# Designing a nanobody against a YbaK domain-containing protein

The target was a YbaK/aminoacyl-tRNA synthetase-associated domain-containing protein from unclassified Candidatus Gracilibacteria.

Target sequence: MQRIFDKLDELKINYKNFSHNPTFTCAEARNVEIPGKRVKSLLLNNKSKLKFFMIVLEDEKRLDVKKLQKMLGEAKLSFMSGDLIFEKTGVEIGHISPFALINNLEKDIKVIFDLELKDEEVGFHPLRNDNTVVLNLGSMEIFLKDLNIEYFYLEL

Starting nanobody, numbered sequentially along the chain: QVQLVESGGGLVQPGGSLRLSCAASGFKFRNYGMSWVRQAPGEGFEWVSSIFVQGQILDGDSAKGRFTTSRDDAKNTLYLQMSNLQPEDTGVYYCATNDGGDDLEDLRSWGQGTQVTVSS

Structure prediction before any mutation:
Amino acid sequence: MQRIFDKLDELKINYKNFSHNPTFTCAEARNVEIPGKRVKSLLLNNKSKLKFFMIVLEDEKRLDVKKLQKMLGEAKLSFMSGDLIFEKTGVEIGHISPFALINNLEKDIKVIFDLELKDEEVGFHPLRNDNTVVLNLGSMEIFLKDLNIEYFYLEL
Amino acid sequence: QVQLVESGGGLVQPGGSLRLSCAASGFKFRNYGMSWVRQAPGEGFEWVSSIFVQGQILDGDSAKGRFTTSRDDAKNTLYLQMSNLQPEDTGVYYCATNDGGDDLEDLRSWGQGTQVTVSS
């Protein structure tokens, strides 16, 4: 997690980190008192397992996978297994956030933010599920751009 | 080797409830999605619900409003809470690992099934 703080400081990004008890699910995360929008990061692959997507949306919102398939032009999207998530990001399922893409050396995961999150203050795990970094989503765009990770917004 | 063992089936009256369990072993349960499927007598397999490792649950038409799927990763166990059961829900209920989707073609390893009979 220090790598995340060091990178944010290098990029001159304003953020605030909150320490808390470990959270393993979105339900556990809701029990932690932290400012900003509560989001989840879902990892999907296409049928061939050659394209990978991280979908960031509000934690209580349900992803319409069929809608996303049409928007992306994919015949089928599947939720990544825990083994594939670890292979691509170096983190366990409960630790998933766009910060984990610092470990995505192949730069092959595209990030899709829900359009409603644009310019919102949002909390993300900094590679650990016992800490939450709160920042403006525009700052996360800066972080991803520095990593050469492709991102865009869709109405999810 | 992957093992999936369903339990909790039985005979119940219409309108009744049952809770099915699926005990998993031989793989890292928390890293894989799980599904419930059922087979009525003389019918093909019907997808009931899926729960994915990242927390999203997708329910089939037969499950909406009546069945609740959950998992306990600490106990390596998948659950199906069924309520307001009707004779049409009679069949063998199977748990299976899934490859991240909700179609029958996404299912990999299957249990032996547990019989649910809804009858007066």

All structures and binding outcomes here are computed predictions, with no experiment behind them.

## The loops at the target surface

The first variant carried K28->R in CDR1, where the lysine only grazed target E92. When this substitution was introduced into the starting design, predicted binding held steady, and the starting design remained the current lead. The arginine brushed target D83 instead, so exchanging one positive side chain for another probably changed little.

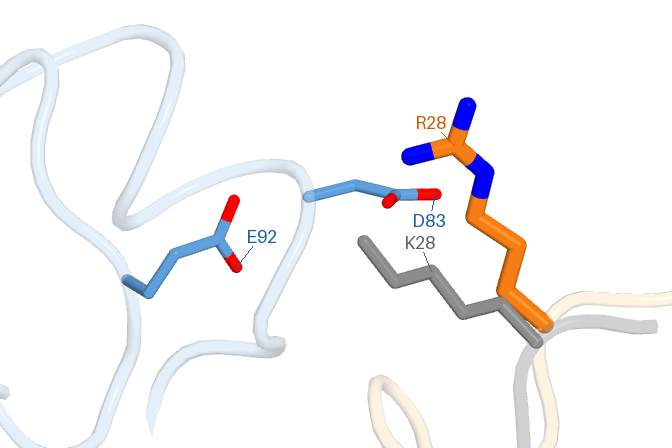
Binder K28->R near target D83 and E92, with the old side chain in gray, the new one in orange and target residues in blue. These views use one predicted model apiece and draw its polar contacts as dashes; some don't hold up in repeat predictions, and the text doesn't count them.

The next variant combined F52->G and Q54->E in CDR2. F52 had packed against target F79, while Q54 had lain against target L42, L43 and I85 and hydrogen-bonded to the backbone of L43 and M80. Modelled binding dropped sharply, and the pair was discarded. No reliable pose emerged. Removing an aromatic ring and placing a charge among hydrophobic residues could each have been costly.

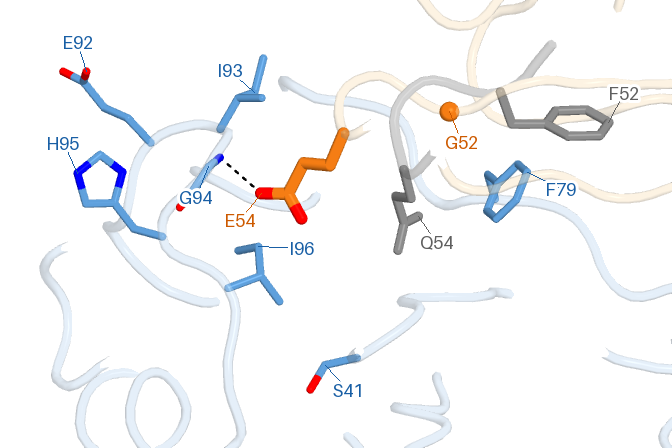
Binder F52->G and Q54->E, with target residues including S41, F79 and I93.

K28->R was then paired with D103->E in CDR3. The lysine had skimmed target E92, and the aspartate had formed a salt bridge with target K76. Against the current lead, this variant was predicted to be equivalent and was not kept. Both contacts persisted, as might be expected when each charge is conserved.

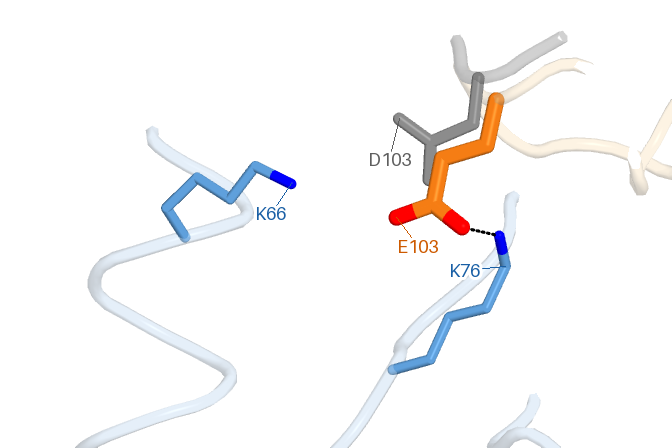
Binder D103->E beside target K66 and K76.

D103->E was also tested alone, again replacing the aspartate that bridged to target K76. After this substitution, the binder was expected to hold the target about as tightly as the current lead, which stayed in place. The longer glutamate reached both target K66 and K76, suggesting that either acid suited these lysines.

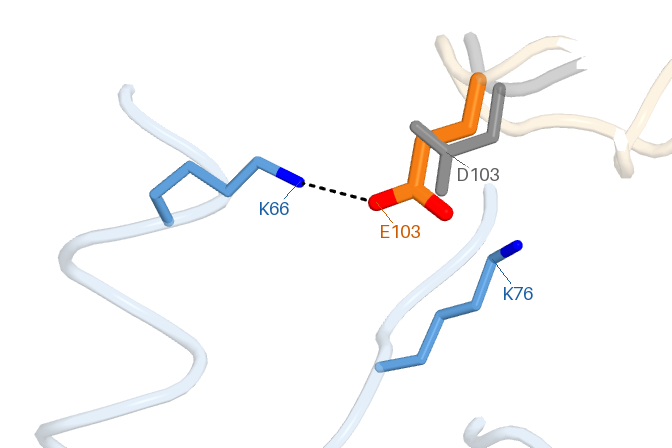
Binder D103->E as a single substitution, with target K66 and K76.

## CDR2 and the hydrophobic patch

V53->M and I57->T came together. V53 had rested on target S81 and I93, and the backbone of I57 had hydrogen-bonded to target R62. With both introduced, predicted binding was essentially unchanged, and neither was retained. Methionine packed against target F79, M80 and I93, while threonine preserved the R62 bond, which needed only its main chain. Binder Q54 gained a bond to the backbone of target S41 but lost contact with I85, its packing on L43 and its M80 bond, so gains and losses may have cancelled.

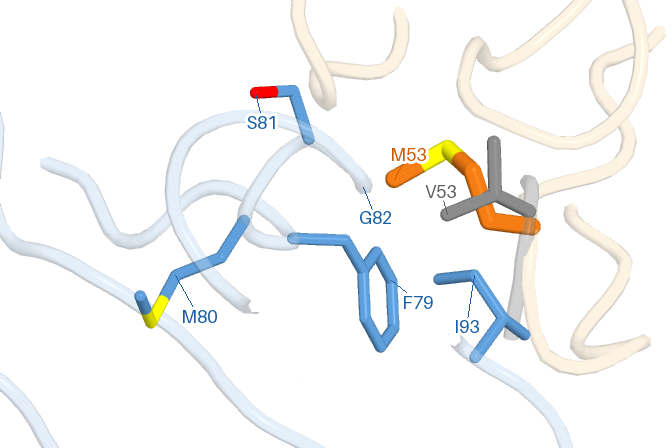
Binder V53->M among target F79, M80, S81 and I93.

Q54->V replaced the glutamine that packed on target L42, L43 and I85 and made two hydrogen bonds to the target backbone. Modelled binding stayed level, and the current lead stood. Valine packed on target L42 and F79, while binder Q56 shifted from target F79 to R62. Hydrophobic contact apparently compensated for the missing hydrogen bonds.

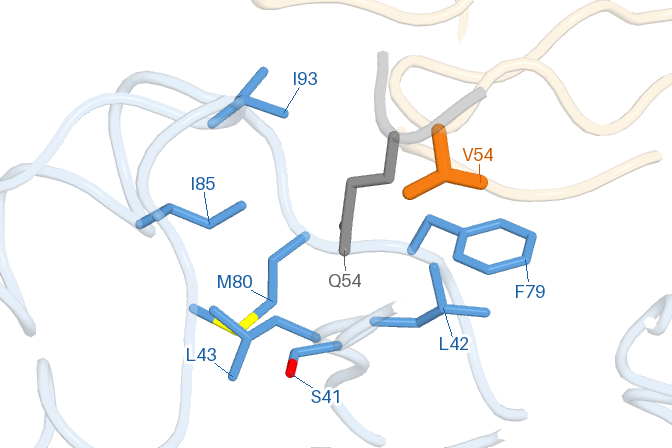
Binder Q54->V, with target L42, L43, F79, M80 and I85.

## CDR3 and the target lysines

D103->W put a large aromatic residue in place of the acid paired with target K76. Compared with the current lead, the variant was predicted to be far weaker and was rejected. Tryptophan packed against K76 but could not form a salt bridge. Since glutamate had been tolerated, the lost charge was a likely cause, perhaps compounded by bulk.

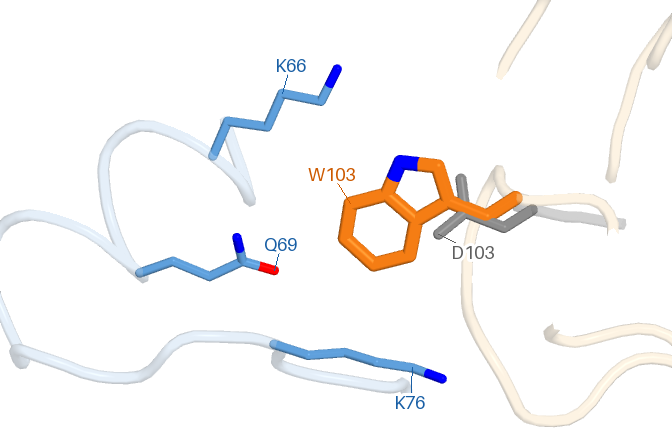
Binder D103->W near target K66, Q69 and K76.

D99->R reversed the charge of a residue that had formed a salt bridge with target K49. After this substitution, the binder was expected to grip more loosely than the current lead, so the aspartate stayed. Arginine made only glancing contact with target S78 and F79. A long, positive side chain may have been ill suited to this lysine-rich region, quite apart from the lost bridge.

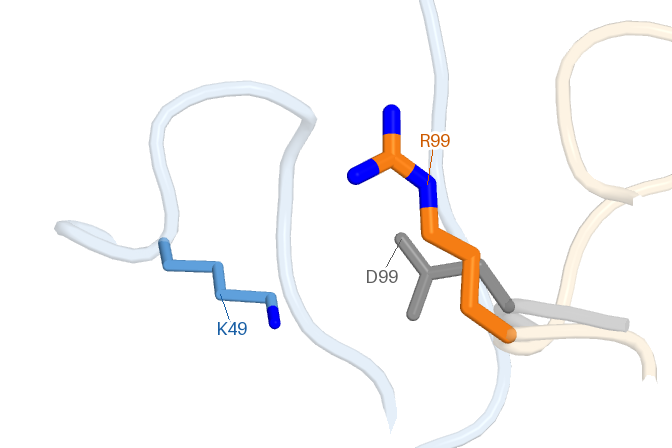
Binder D99->R and target K49.

Y32->N in CDR1 accompanied G100->I in CDR3. The tyrosine had packed on target S81 and D83 and hydrogen-bonded to D83, while the glycine had made a main-chain hydrogen bond with target F79. When both entered the current lead, predicted binding declined steeply, and the variant was dropped. The model found no dependable binding arrangement. A branched side chain may have obstructed the close backbone approach that glycine allowed, although the tyrosine substitution could also have contributed.

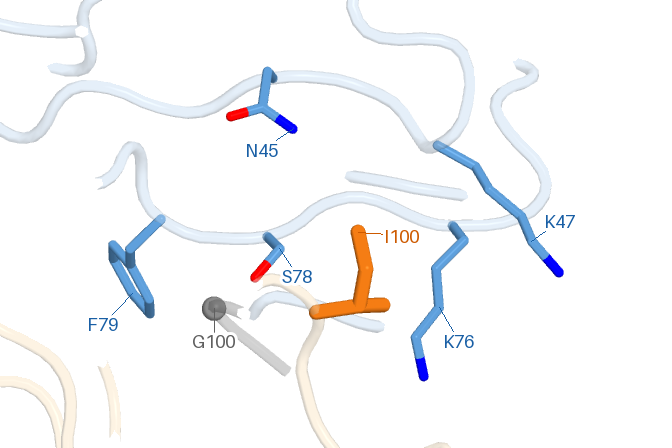
Binder G100->I, with target residues including K76, S78 and F79.

## CDR2 and the target backbone

V53->T exchanged a methyl group for a hydroxyl in the side chain resting on target S81 and I93. Modelled binding rose, and this variant became the current lead. Threonine kept the I93 contact and hydrogen-bonded to the backbone of target M80. The benefit plausibly came from adding a polar interaction without enlarging the residue.

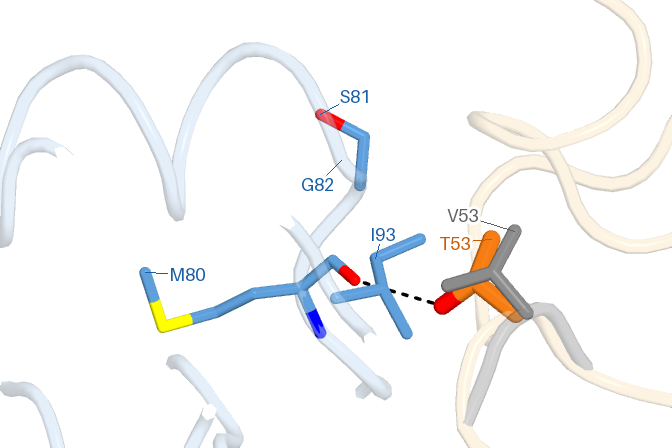
Binder V53->T beside target M80, S81, G82 and I93.

T53->L was next combined with Q54->E. T53 had bonded to the target M80 backbone and touched I93. Q54 had packed on target L42, L43, I85 and I96, with bonds to the L43 and M80 backbone. Relative to the current lead, predicted binding was weaker, and both substitutions were set aside. Leucine packed on target S81 and I93, while glutamate touched L42 and I93 and bonded to the G94 backbone. The earlier hydrogen bonds of both positions vanished, as did one from binder Q56 to target L63. Either substitution could have been responsible.

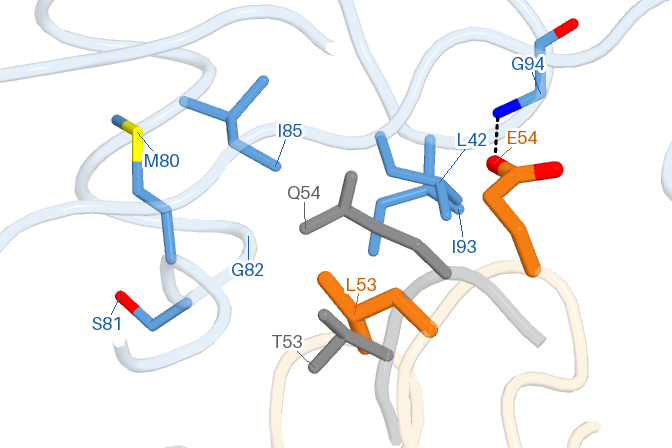
Binder T53->L and Q54->E, with target L42, M80, I85, I93 and G94.

Q56->V removed a glutamine that bonded to the backbone of target L63 and packed on F79. Afterwards, the binder was expected to hold on about as firmly as before, so the current lead was unchanged. Valine lay against target L42 and F79, apparently an even trade of a hydrogen bond for hydrophobic packing.

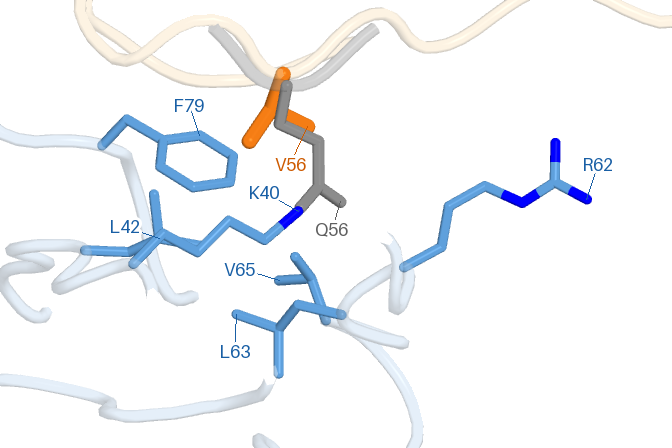
Binder Q56->V near target L42, R62, L63 and F79.

## CDR1, CDR3 and their charged partners

Y32->R replaced the tyrosine that packed on target S81 and hydrogen-bonded to D83. With this substitution in the current lead, predicted binding held steady, and it was not adopted. Arginine found no lasting partner on the target. Binder K28 gained a salt bridge with target E92, while binder D99 lost its bridge to K49. Neither the tyrosine's contacts nor the K49 bridge therefore seemed essential.

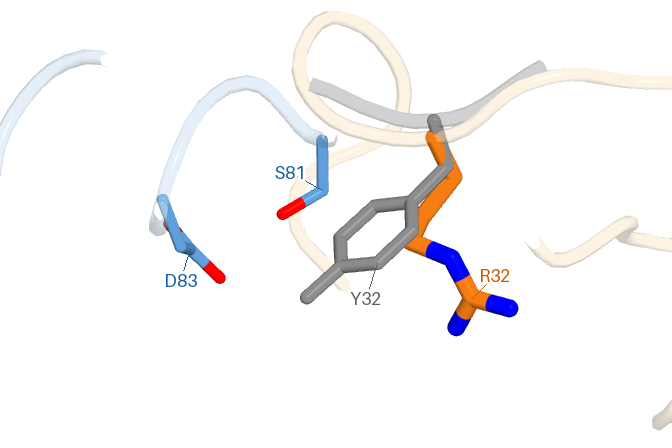
Binder Y32->R beside target S81 and D83.

R30->N was tested with G100->L. The arginine had lightly touched target F24 and I93, and the glycine had made its main-chain bond with target F79. Modelled binding fell, and the pair was abandoned. N30 took over binder N31's main-chain bond with target G82, and binder K28 bridged to D83. Leucine only grazed target K76 and S78, and the F79 bond disappeared. This again suggested little room at position 100, though the two substitutions were not separated.

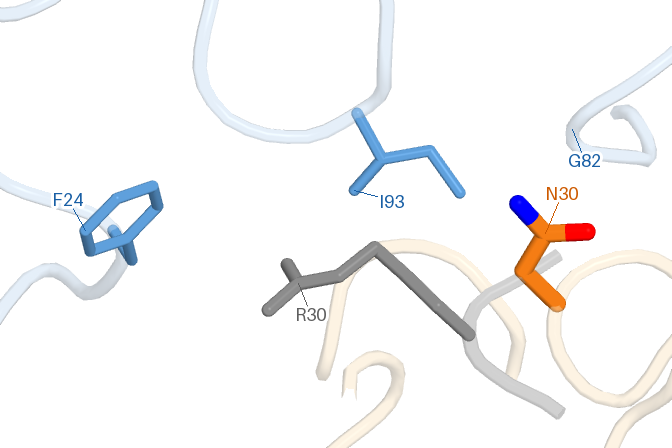
Binder R30->N with target F24, G82 and I93.

D99->Y and D102->N removed two CDR3 acids, which had formed salt bridges with target K49 and K66, respectively. Against the current lead, this variant was predicted to be much weaker and went no further. Tyrosine just brushed target S78 and F79, and asparagine made no persistent contact. Binder K28 gained a bridge to target E92, but binder Q56 lost its L63 bond. Stripping negative charge from a loop facing lysines probably hurt, although each substitution's share was unknown.

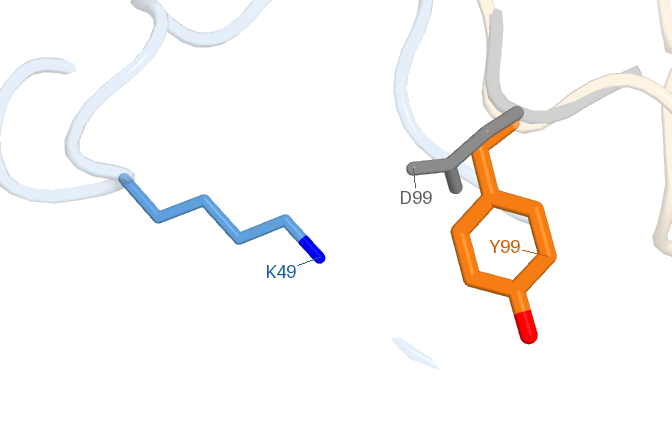
Binder D99->Y and target K49.

## CDR2 and its neighboring loops

K28->R returned alongside T53->P. The lysine had hardly touched target E92, while the threonine had bonded to the target M80 backbone and packed on I93. After these substitutions, the binder was expected to hold the target more tightly, and the variant became the current lead. R28 formed salt bridges with target D83 and E92. Proline kept the I93 contact without the M80 bond, and binder Q56 exchanged its target L63 bond for packing on L42. The new bridges or a stiffer CDR2 may have helped, but K28->R had been neutral earlier and proline was never tested alone.

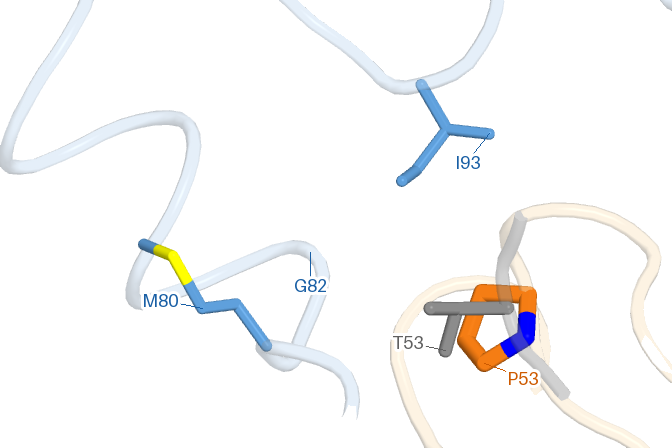
Binder T53->P near target M80, G82 and I93.

Q54->W and G100->F introduced two aromatic rings. Q54 had nestled against target L42, L43 and I85 with two backbone hydrogen bonds, and G100 had bonded to the main chain of target F79. When both were introduced, predicted binding deteriorated greatly, and the current lead was retained. No trustworthy pose was obtained, possibly because one or both rings were too large for these close contacts.

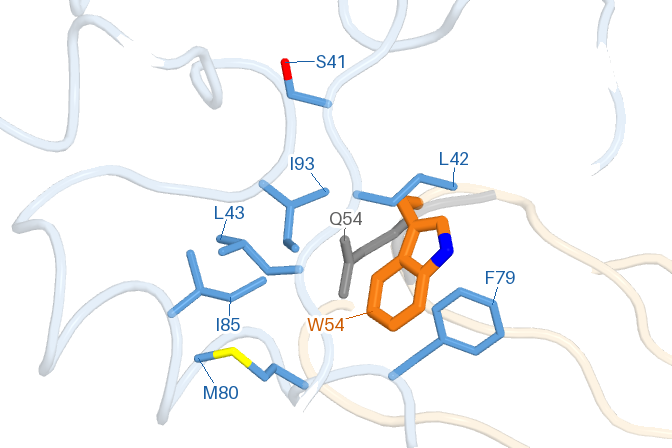
Binder Q54->W laid onto the earlier design's pose, with target L42, L43, F79, M80 and I85.

Y32->R and Q56->V were then combined. In the current lead, Y32 packed on target S81 and D83 and hydrogen-bonded to D83, while Q56 packed on target L42 and F79. Modelled binding rose, and both substitutions were carried forward. Valine kept the same partners, arginine had no stable target contact, and binder D99 lost its bridge to target K49. These contacts did not explain the gain, and each substitution had been neutral alone in an earlier lead.

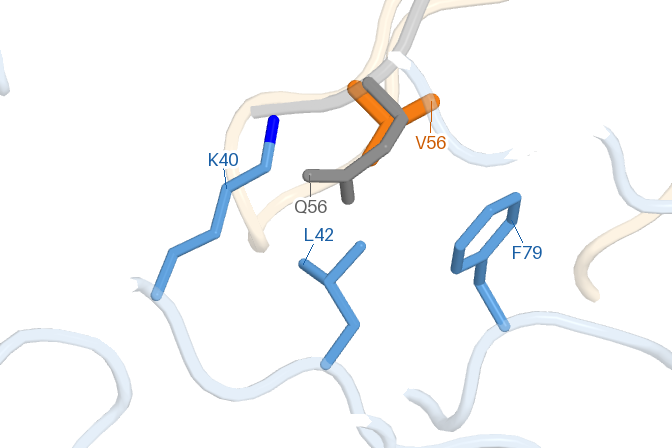
Binder Q56->V beside target K40, L42 and F79.

## What the target wants from a binder

That last variant was the best overall. It differed from the start by K28->R, Y32->R, V53->P and Q56->V, and was predicted to bind far better, with a confidently modelled interface.

Final sequence: QVQLVESGGGLVQPGGSLRLSCAASGFRFRNRGMSWVRQAPGEGFEWVSSIFPQGVILDGDSAKGRFTTSRDDAKNTLYLQMSNLQPEDTGVYYCATNDGGDDLEDLRSWGQGTQVTVSS

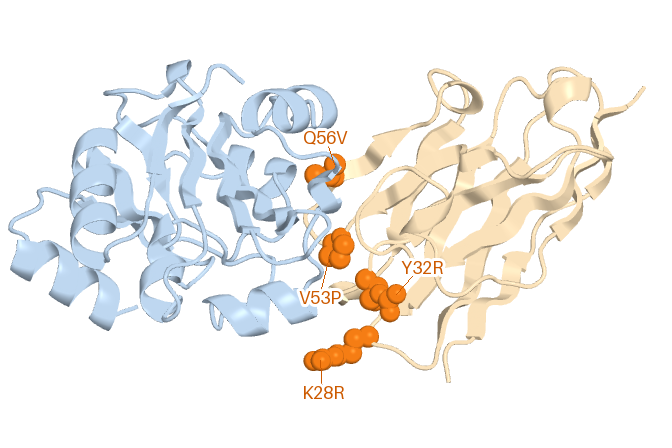
The final complex, with the target in pale blue, the binder in pale orange and side chains that differ from the start as orange spheres.

The predictions favored a hydrophobic center flanked by complementary charges. In CDR2, binder F52 and V56 covered target F79, with V56 also touching L42. Compact threonine or proline at position 53 sat against target I93. Q54 combined packing with hydrogen bonds to the target backbone, although valine was tolerated there.

In CDR1, the predictions favored positive side chains facing the target's acids, with binder R28 paired to D83 and R30 to E92, while N31 bonded to target G82 and D83. In CDR3, they favored acids, with binder D102 facing target K66, and D103 and D106 facing K76. Binder G100 and I57 added main-chain bonds to target F79 and R62.

The models argued against tryptophan at binder position 103 and arginine at 99. Every variant that replaced G100, put glutamate or tryptophan at 54, removed F52 or neutralized D102 also fared worse in prediction, but each carried a second substitution, so those warnings are less certain.